# Reading a Nanobody Interface, Mutation by Mutation

The target is a DUF4258 domain-containing protein from an unclassified member of the Acidobacteriota; the sequence shown may be one domain of it. "DUF" marks a domain of unknown function.

Target sequence: MPLNPTLPEWWNWELSFTAHAELRMEQRGVTEVDVRAMLERATRYEPSVVEGRFMIHAAHQQLPWIVIVEPDVDARLLVVVTPYEVSQ

The binder is a nanobody, a single antibody domain that reaches its target mainly through three loops, CDR1, CDR2 and CDR3. Residues in both proteins are numbered sequentially along the chains shown.

Starting binder sequence: QVQLVESGGGLVQAGDSLRLSCAASGRTFSTLDLGWFRQAPGKERERVASIYSKGGSTDYADSVKGRFTISRDNAKRTLYLQMNTLKPEDTAVYYCAAEDPEGIQYWGQGTQVTVSS

Computed backbone of the complex, before any changes:
């Protein structure tokens, strides 16, 4: 149950993974299942530098992560651009 | 790793102009997509303007179009925001942000801009 009453229309759209995202996921040791779990539990997002993209604030293995996404309105897909651990 | 440091904030009167600067270090500046964000008390942080590494194209929030100008100087590794015709609604902490070619976001610490009526 979400605690944030103002979630965007695209919050629950089907995920799509680009070749770029898959490469970064492999390099960073996270699977599609991991990213889906991160996004399922996430409640906070904000715009990213690039117009049309958003930063999803997430967690993985109790560490802070960011998933960059770009909603594709025409396809009704949430495109995963890249996931990364917040560096310390 | 990118480090970003904002400067140029302060207290001004409505109608005044102010120029913010953001010094960048740590990575090749010319490959970064850059932006300014702001957060007023009690509000979510919003994107104000972006300037892209390829071709220098720009995007602006509707609320600042025609009043604010984003620019970059790759030789000086510096991002700018020229803010003209300032309004009390522009009062916020302004953040410099960068996105590298891998999509990783970097943020500065913010600089306070206060516009009195």
């Amino acid at each position: 149950m979400p605690l944030n009453p103002t979630l965007p229309e695209w919050w629950n759209w089907e995920l799509s993974f680009t070749a770029h995202a898959e490469l970064r996921m492999e390099q960073r040791g996270v699977t599609e299942v991991d990213v889906r779990a991160m996004l399922e539990r996430a409640t906070r997002y904000e715009p990213s530098v690039v117009e049309g993209r958003f930063m999803i604030h997430a967690a993985h293995q109790q560490l802070p992560w960011i998933v960059i996404v770009e909603p594709d309105v025409d396809a009704r897909l949430l495109v995963v651009v890249t996931p990364y651990e917040v560096s310390q | 790793q990118v480090q970003l440091v904002e400067s140029g904030g302060g207290l001004v009167q409505a109608g005044d102009s102010l120029r913010l600067s953001c010094a960048a270090s740590g990575r090749t500046f010319s490959t970064l997509d850059l932006g300014w964000f702001r957060q007023a008390p009690g509000k979510e942080r919003e994107r104000v303007a972006s300037i892209y590494s390829k071709g220098g194209s720009t995007d602006y929030a509707d609320s600042v179009k025609g009043r604010f100008t984003i620019s970059r100087d790759n030789a000086k590794r510096t991002l700018y925001l020229q803010m003209n015709t300032l309004k009390p609604e522009d009062t916020a902490v302004y953040y410099c942000a960068a996105e590298d070619p891998e999509g990783i976001q970097y943020w500065g610490q913010g600089t306070q801009v206060t516009v009195s009526s």

The site on the target combines three surfaces. A helix presents His20, Arg24 and Arg28, which gives it a positive character. Strands supply Glu46, Pro47, Met55, Ile68, Val81, Thr82 and Tyr84. A loop running from Ser48 to Arg53 places two valines, Val49 and Val50, beside the charged Glu51 and Arg53.

The starting binder covers this loop with CDR1, CDR2 and its framework. Asp33 and Tyr52 lie against target Val50, and the Tyr52 side chain also hydrogen-bonds to the backbone of Glu51. Ser50 does the same to the backbone of Val49. Framework residues Arg45 and Arg47 form salt bridges with Glu46 and Glu51, while Phe37 and Trp107 add aromatic contacts. CDR3 spans the rest: Glu99 pairs with target Arg53, Glu102 with Arg28, Ile104 rests on Tyr84, and Gln105 reaches Val49, Met55, Ile68 and Tyr84.

The structures here, and every claim about binding, are computed by a structure prediction model; none has been measured in a laboratory. Each mutant is built from the best design so far and replaces it only if its predicted binding is better.

## 1. Arginine in place of Ile104

With arginine in place of Ile104, in CDR3, the binder appears, by prediction, to underperform the best design so far. Ile104 offers a greasy side chain to target Tyr84. Arg104 keeps that contact but brings its positive charge close to target Arg28. Repulsion between the two like charges probably accounts for the loss. The starting design is retained.

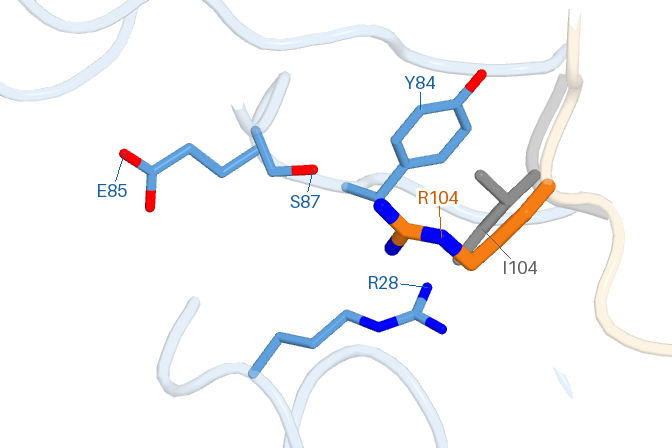
Arginine in place of Ile104, with the old side chain in gray, the new one in orange and target residues, including Arg28 and Tyr84, in blue. The close-ups each come from a single predicted structure, whose polar contacts are dashed; the text counts only contacts that most of the models share.

## 2. Alanine in place of Tyr52, tryptophan in place of Ala98 and of Gln105

With these three mutations installed, one in CDR2 and two in CDR3, the mutant is predicted to prove a far inferior binder. Tyr52 had touched Val50 and bonded to the Glu51 backbone, Ala98 had only grazed Val49, and Gln105 had held several strand and loop residues. The model no longer settles on a trustworthy arrangement of the two proteins, so the new contacts cannot be read. Alanine cannot replace tyrosine's ring or hydroxyl, and two tryptophans add much bulk, but the trial does not show which mutation does the harm. The starting design stands.

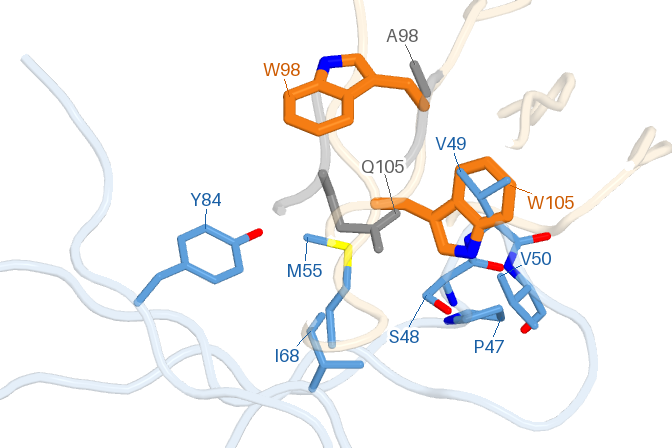
Tryptophan in place of Gln105 and Ala98, laid onto the earlier design's pose, near target Val49, Met55, Ile68 and Tyr84.

## 3. Glutamate in place of Gln105

Mutant glutamate in place of Gln105, in CDR3; the target binding is predicted to be diminished. The exchange is nearly equal in size but trades a neutral amide for a negative charge. Glu105 still bonds to the Val49 backbone and, through its own backbone, to Tyr84. It even gains a hydrogen bond to Ser48, while its contact with Ile68 disappears. On paper this looks like a fair trade, so the contacts do not clearly explain the result. The mutation is not carried forward.

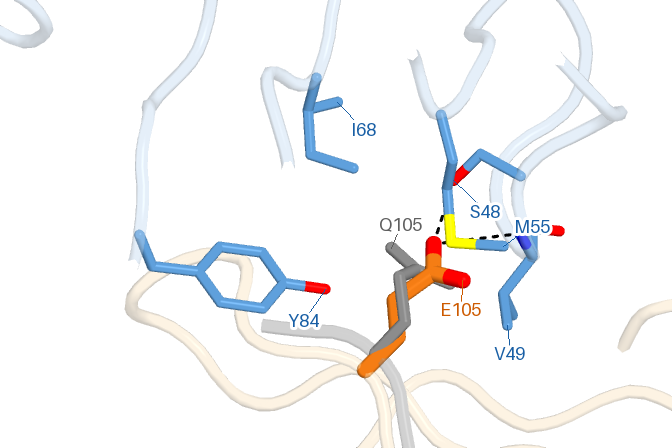
Glutamate in place of Gln105, shown with target Ser48, Val49, Met55, Ile68 and Tyr84.

## 4. Leucine in place of Ala98

Given leucine in place of Ala98, in CDR3, the model would expect binding that is diminished. Ala98 makes only marginal contact with target Val49, and the larger Leu98 does no better. The added greasy surface therefore finds no new partner on the target. The extra bulk may disturb the loop, though the contacts themselves do not show it. Ala98 stays.

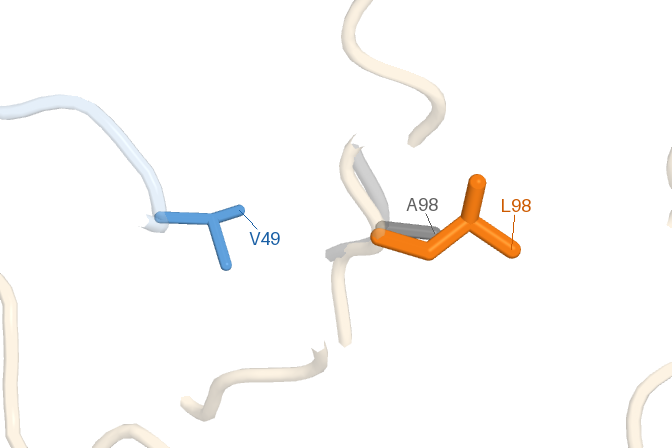
Leucine in place of Ala98, beside target Val49.

## 5. Proline in place of Ser50, tryptophan in place of Asp59, asparagine in place of Glu102

With this trio in place, two mutations in CDR2 and one in CDR3, the binder appears, by prediction, to fall far short of the best design so far. Ser50 had bonded to the Val49 backbone, Asp59 had sat against Glu51 despite their like charges, and Glu102 had paired with Arg28 while touching Arg24. No reliable arrangement replaces these contacts. Proline lacks serine's hydroxyl and asparagine lacks glutamate's charge, so two anchoring interactions are plausibly lost, but the three effects cannot be separated. The starting design continues.

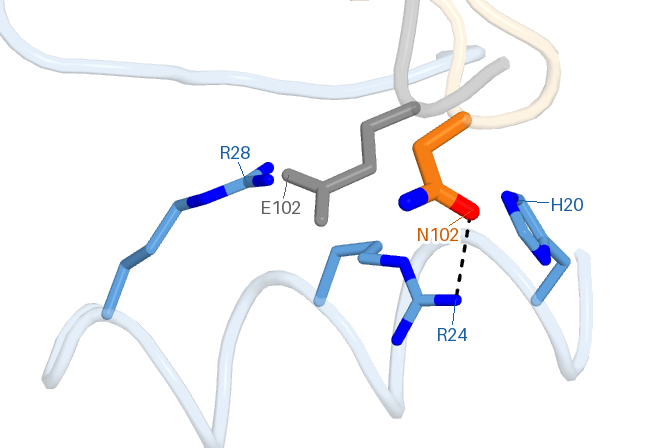
Asparagine in place of Glu102, facing target His20, Arg24 and Arg28.

## 6. Aspartate in place of Tyr52 and of Glu99, alanine in place of Asp59

With these mutations installed, two in CDR2 and one, at Glu99, in CDR3, the mutant is predicted to prove a far inferior binder. Tyr52 had served Val50 and the Glu51 backbone, Asp59 had lain against Glu51, and Glu99 had joined a Val49 contact to a salt bridge with Arg53. The modelled complex loses its definition. An aspartate at position 52 would put a negative charge near Glu51, a likely handicap, yet the other two changes may share the blame. None is kept.

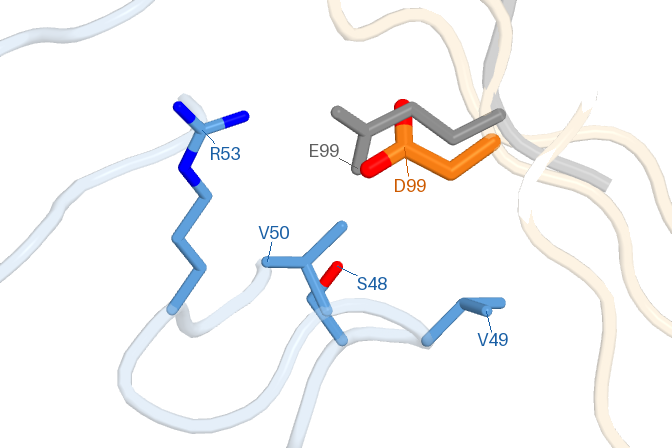
Aspartate in place of Glu99, near target Val49, Val50 and Arg53.

## 7. Leucine in place of Ala97

Mutant leucine in place of Ala97, in CDR3; the target binding is predicted to be greatly diminished. Ala97 only brushes target Val49, so little direct contact is at stake. Even so, the model cannot place the leucine version with any assurance. The likeliest reading is one of size: the position may not have room for a longer side chain. Ala97 is retained.

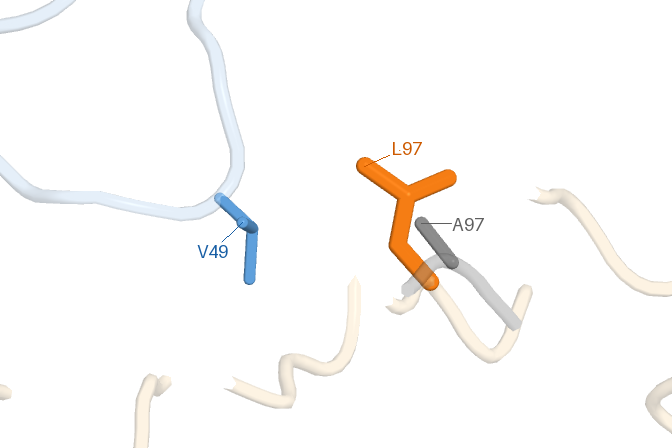
Leucine in place of Ala97, beside target Val49.

## 8. Tyrosine in place of Ala97 and of Glu102, serine in place of Ala98

Given these three CDR3 mutations, the model would expect binding that is greatly diminished. The two alanines had made slight contact with Val49, and Glu102 had held Arg28 and touched Arg24. Afterward no dependable set of contacts remains. Tyrosine at position 102 cannot supply the negative charge that pairs with arginine, and tyrosine at 97 is much larger than alanine. Either could matter, and the combination hides their shares. The best design so far is still the starting one.

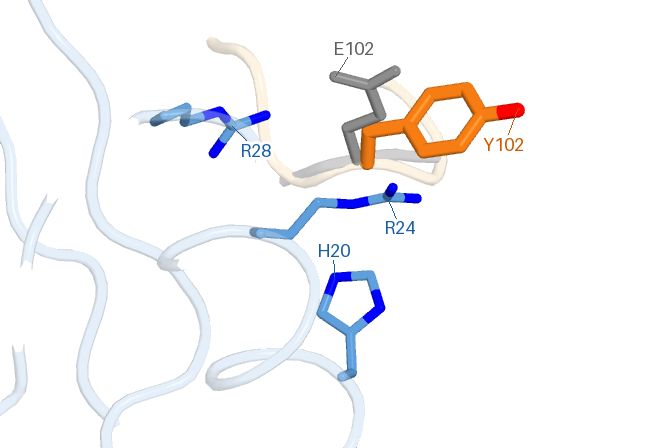
Tyrosine in place of Glu102, laid onto the earlier design's pose, near target His20, Arg24 and Arg28.

## 9. Glutamine in place of Gly35, tryptophan in place of Tyr52, glycine in place of Asp59

With these mutations in place, one in CDR1 and two in CDR2, the binder appears, by prediction, to underperform the best design so far by a wide margin. Gly35 had barely met Val49, Tyr52 had combined its Val50 contact with a bond to the Glu51 backbone, and Asp59 had rested on Glu51. The model offers no settled replacement. Tryptophan keeps an aromatic ring but lacks tyrosine's hydroxyl, which may be costly, though the other changes obscure its effect. All three are dropped.

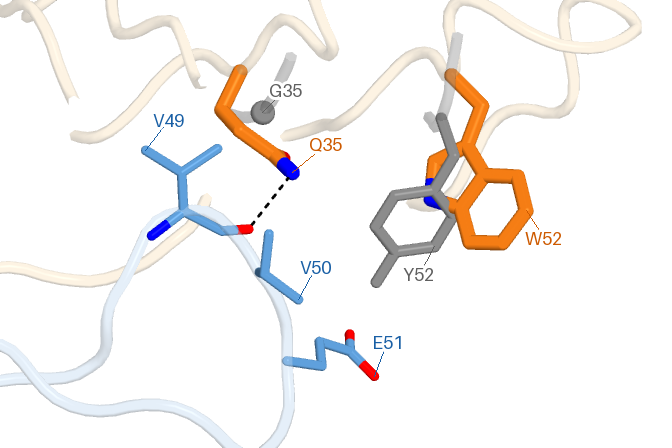
Tryptophan in place of Tyr52 and glutamine in place of Gly35, near target Val49, Val50 and Glu51.

## 10. Methionine in place of Asp33

With methionine installed in place of Asp33, in CDR1, the mutant is predicted to prove a far inferior binder. Asp33 rests against target Val50, where a greasy methionine might seem the more natural neighbor. Instead, the predicted complex becomes unreliable. The listed contact does not explain why the aspartate matters so much. Asp33 stays.

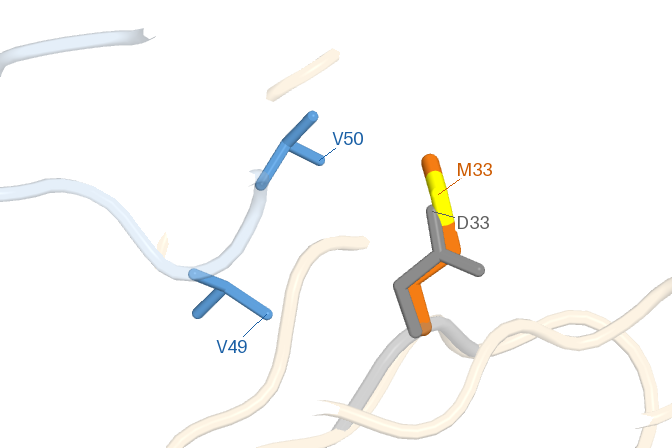
Methionine in place of Asp33, beside target Val49 and Val50.

## 11. Tyrosine in place of Lys54

Mutant tyrosine in place of Lys54, in CDR2; the target binding is predicted to be diminished. Lys54 has no lasting contact with the target, and neither does Tyr54. The interface therefore gives no direct reason for the loss. Lys54 is kept, and the starting design remains the reference.

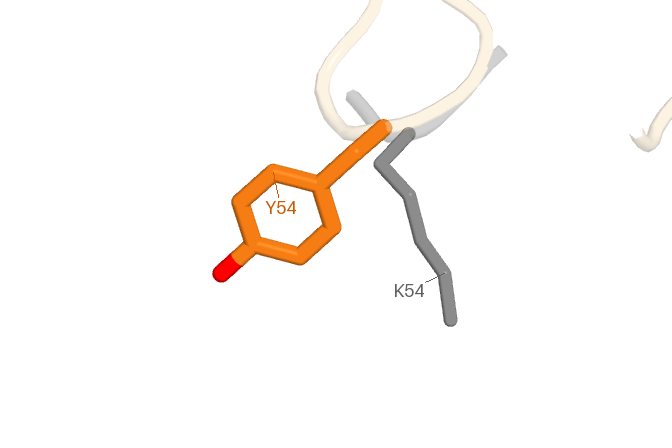
Tyrosine in place of Lys54, with no target residue close enough to be drawn.

## 12. Glutamate in place of Gly103

Given glutamate in place of Gly103, in CDR3, the model would expect binding that is improved. Gly103, with no side chain, only skims Ile68, Thr82 and Tyr84. Glu103 forms a salt bridge with target Arg24, hydrogen-bonds to His20 and lies against Thr82. Nearby, the backbones of Pro101 and Glu102 gain hydrogen bonds to Arg24 and Arg28. A negative charge plausibly suits this positive helix. The mutation is carried forward, and this mutant becomes the best design so far.

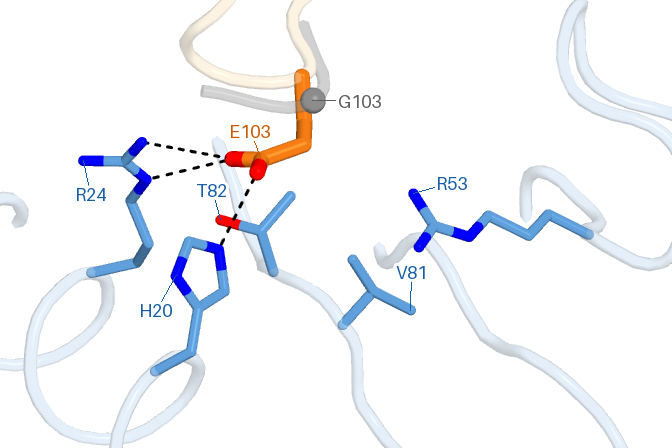
Glutamate in place of Gly103, near target His20, Arg24 and Thr82.

## 13. Aspartate in place of Ala97

With aspartate in place of Ala97, in CDR3, the binder appears, by prediction, to underperform the best design so far by a large margin. The alanine's faint contact with Val49 gives way to no trustworthy arrangement. Aspartate is larger than alanine and charged, and either property could be unwelcome here. Ala97 stays, along with Glu103.

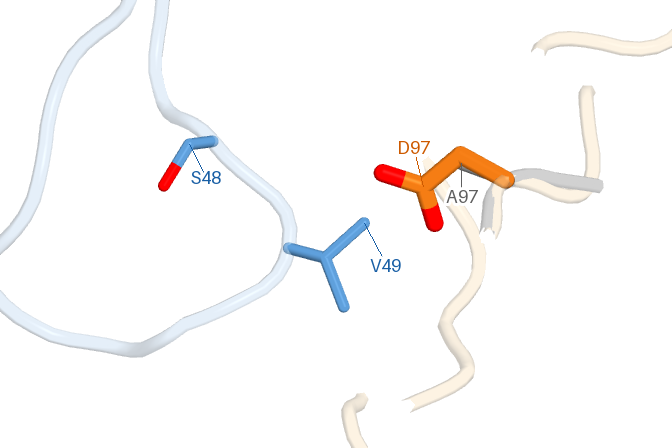
Aspartate in place of Ala97, laid onto the earlier design's pose, near target Ser48 and Val49.

## 14. Leucine in place of Ala97, aspartate in place of Glu99 and of Glu103

With these three CDR3 mutations installed, the mutant is predicted to prove a far inferior binder. Ala97 had grazed Val49, Glu99 had lain against the same valine, and Glu103 had engaged His20, Arg24 and Thr82. The model finds no convincing pose for the mutant. Leucine at 97 fares badly by itself in the seventh mutant and may be enough to explain the loss. The aspartates, which keep the charge on a shorter side chain, therefore go unjudged. The Glu103 design stands.

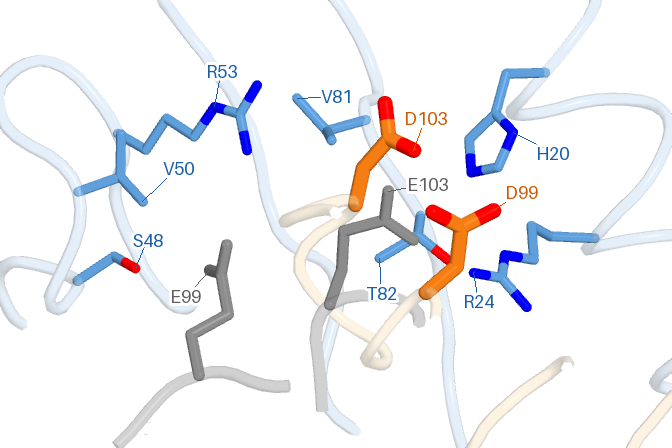
Aspartate in place of Glu103 and Glu99, near target His20, Arg24, Val50 and Arg53.

## 15. Valine in place of Tyr52

Mutant valine in place of Tyr52, in CDR2; the target binding is predicted to be greatly diminished. Tyr52 lies against Val50 while its side chain bonds to the Glu51 backbone. Valine is greasy but small, and has no polar group for that bond. This likely explains why the modelled complex loses its definition. Because the mutation stands alone, the loss belongs to position 52. Tyr52 is kept.

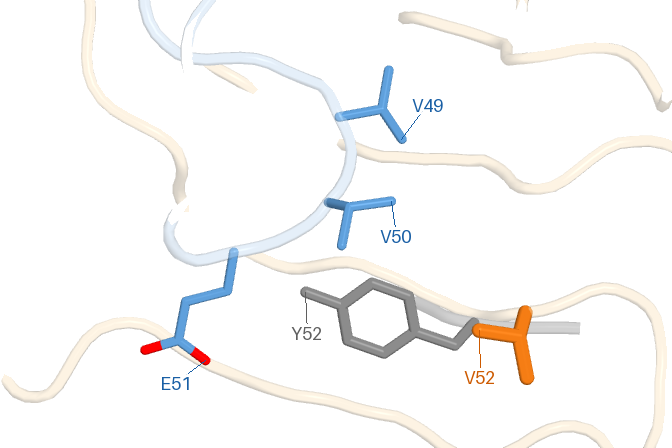
Valine in place of Tyr52, near target Val49, Val50 and Glu51.

## 16. Histidine in place of Tyr52

Given histidine in place of Tyr52, the model would expect binding that is greatly diminished. Histidine is aromatic and polar but smaller than tyrosine, and His52 holds no steady contact with the target. Elsewhere, Ser50 loses its bond to the Val49 backbone and Glu102 its contact with Arg24. Gln105 gains a hydrogen bond to Ser48 and a contact with Val49, which evidently do not compensate. Histidine's shorter reach is a plausible cause. Tyr52 remains.

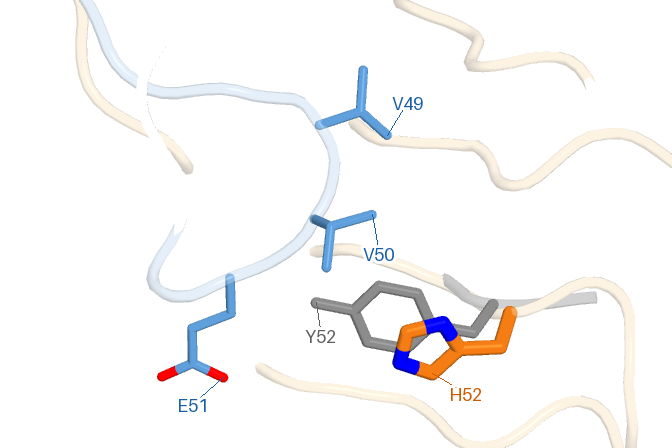
Histidine in place of Tyr52, near target Val49, Val50 and Glu51.

## 17. Leucine in place of Gly35

With leucine in place of Gly35, in CDR1, the binder appears, by prediction, to fall far behind the best design so far. Gly35 scarcely meets target Val49, and the leucine version yields no dependable complex. Any side chain here adds bulk where glycine has none, so crowding is the probable reason. Gly35 is retained.

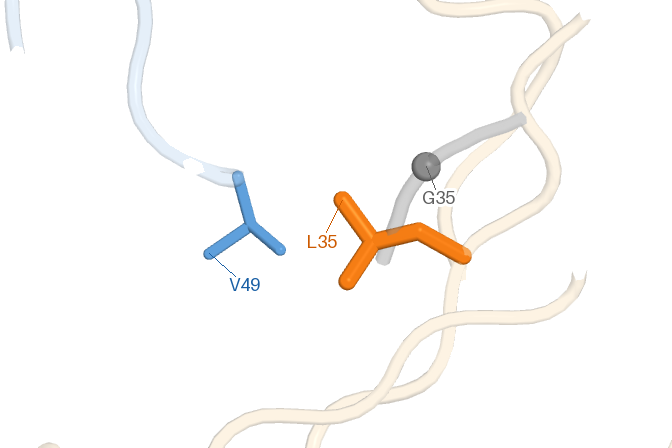
Leucine in place of Gly35, beside target Val49.

## 18. Methionine in place of Glu99, glutamate in place of Pro101, tyrosine in place of Glu103

With these three CDR3 mutations installed, the mutant is predicted to prove a superior binder. Glu99 had touched Val49; Met99 lies against Ile68 instead. Pro101 gives up its backbone bond to Arg24, and Glu101 only skims His20. Glu103 loses its salt bridge with Arg24, but Tyr103 spreads over His20, Arg53, Val81 and Thr82. Glu102 also loses its backbone bond to Arg28, while Gln105 adds contact with Ser48. Broader contact from the tyrosine may outweigh the lost charge pairing, though the three contributions cannot be divided. All three mutations are carried forward in the new best design so far.

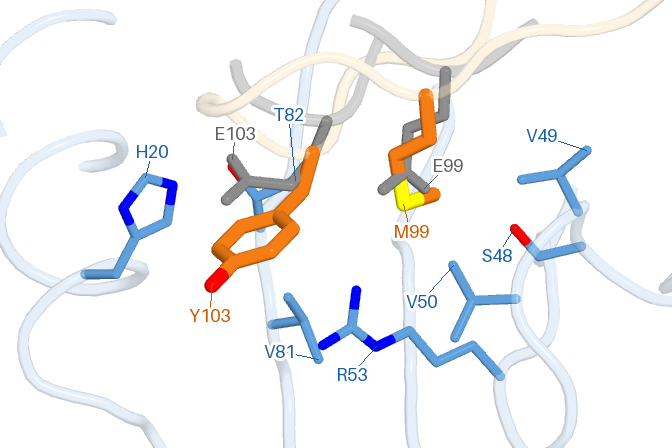
Tyrosine in place of Glu103 and methionine in place of Glu99, near target His20, Arg53, Val81 and Thr82.

## 19. Leucine in place of Gln105

Mutant leucine in place of Gln105, in CDR3; the target binding is predicted to be greatly diminished. Gln105 bonds through its side chain to Ser48 and the Val49 backbone, and through its own backbone to Tyr84, while also touching Met55. Leucine is of similar size but cannot make the side-chain hydrogen bonds, a likely reason that the modelled complex becomes unreliable. Gln105 stays.

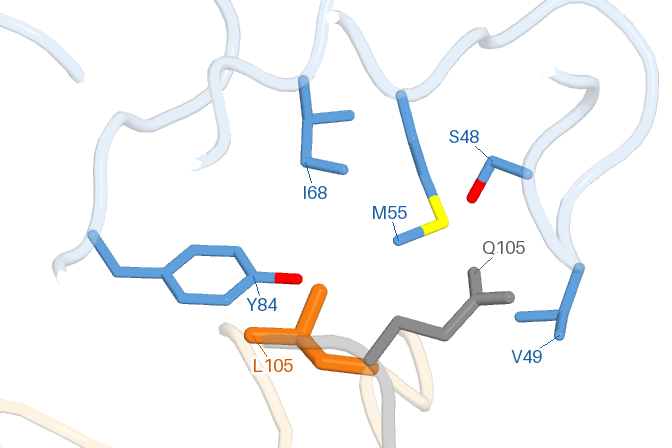
Leucine in place of Gln105, near target Ser48, Val49, Met55 and Tyr84.

## The final design

The best design overall is the eighteenth mutant, which differs from the starting binder by Met99, Glu101 and Tyr103. Its predicted binding is far better than that of the start, and the model's confidence in the interface is moderate.

Final binder sequence: QVQLVESGGGLVQAGDSLRLSCAASGRTFSTLDLGWFRQAPGKERERVASIYSKGGSTDYADSVKGRFTISRDNAKRTLYLQMNTLKPEDTAVYYCAAMDEEYIQYWGQGTQVTVSS

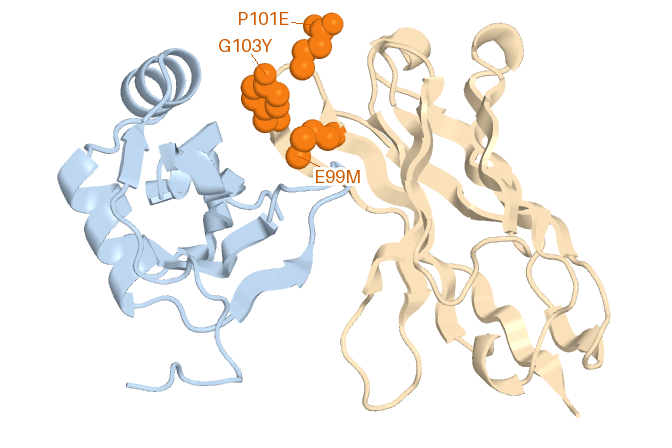
The whole final complex, with the target in pale blue, the binder in pale orange and the side chains that differ from the start as orange spheres.

## What this target wants from a binder

Against the valine loop, the predictions favor a tyrosine at position 52, large enough to cover Val50 and able to bond to the Glu51 backbone. Valine and histidine each fail there alone. Asp33 also appears important, for reasons the contacts leave open. Framework Arg45 and Arg47 keep their salt bridges with Glu46 and Glu51 in the final design, though neither was varied.

At position 105 the predictions favor glutamine, a neutral, polar side chain: glutamate weakens the predicted binding and leucine weakens it far more. Positions 35 and 97 favor the smallest residues, glycine and alanine. Ala98 also seems best left small, since leucine there costs binding without gaining contact.

Facing the helix, the predictions favor filling the space left by Gly103. Glutamate improves on glycine by itself, and tyrosine arrives in a still better design, though with two companions that may share the credit. Glu102 is well matched to Arg24 and Arg28, but its replacements were tried only in combinations. At position 104, a greasy isoleucine against Tyr84 is favored over an arginine near Arg28.

What to avoid, then, is positive charge beside the helix arginines, bulk at the tight positions 35 and 97, and the loss of polar groups that bond to the valine loop. Positions 50, 59, 99 and 101 remain less certain, because they changed only in company.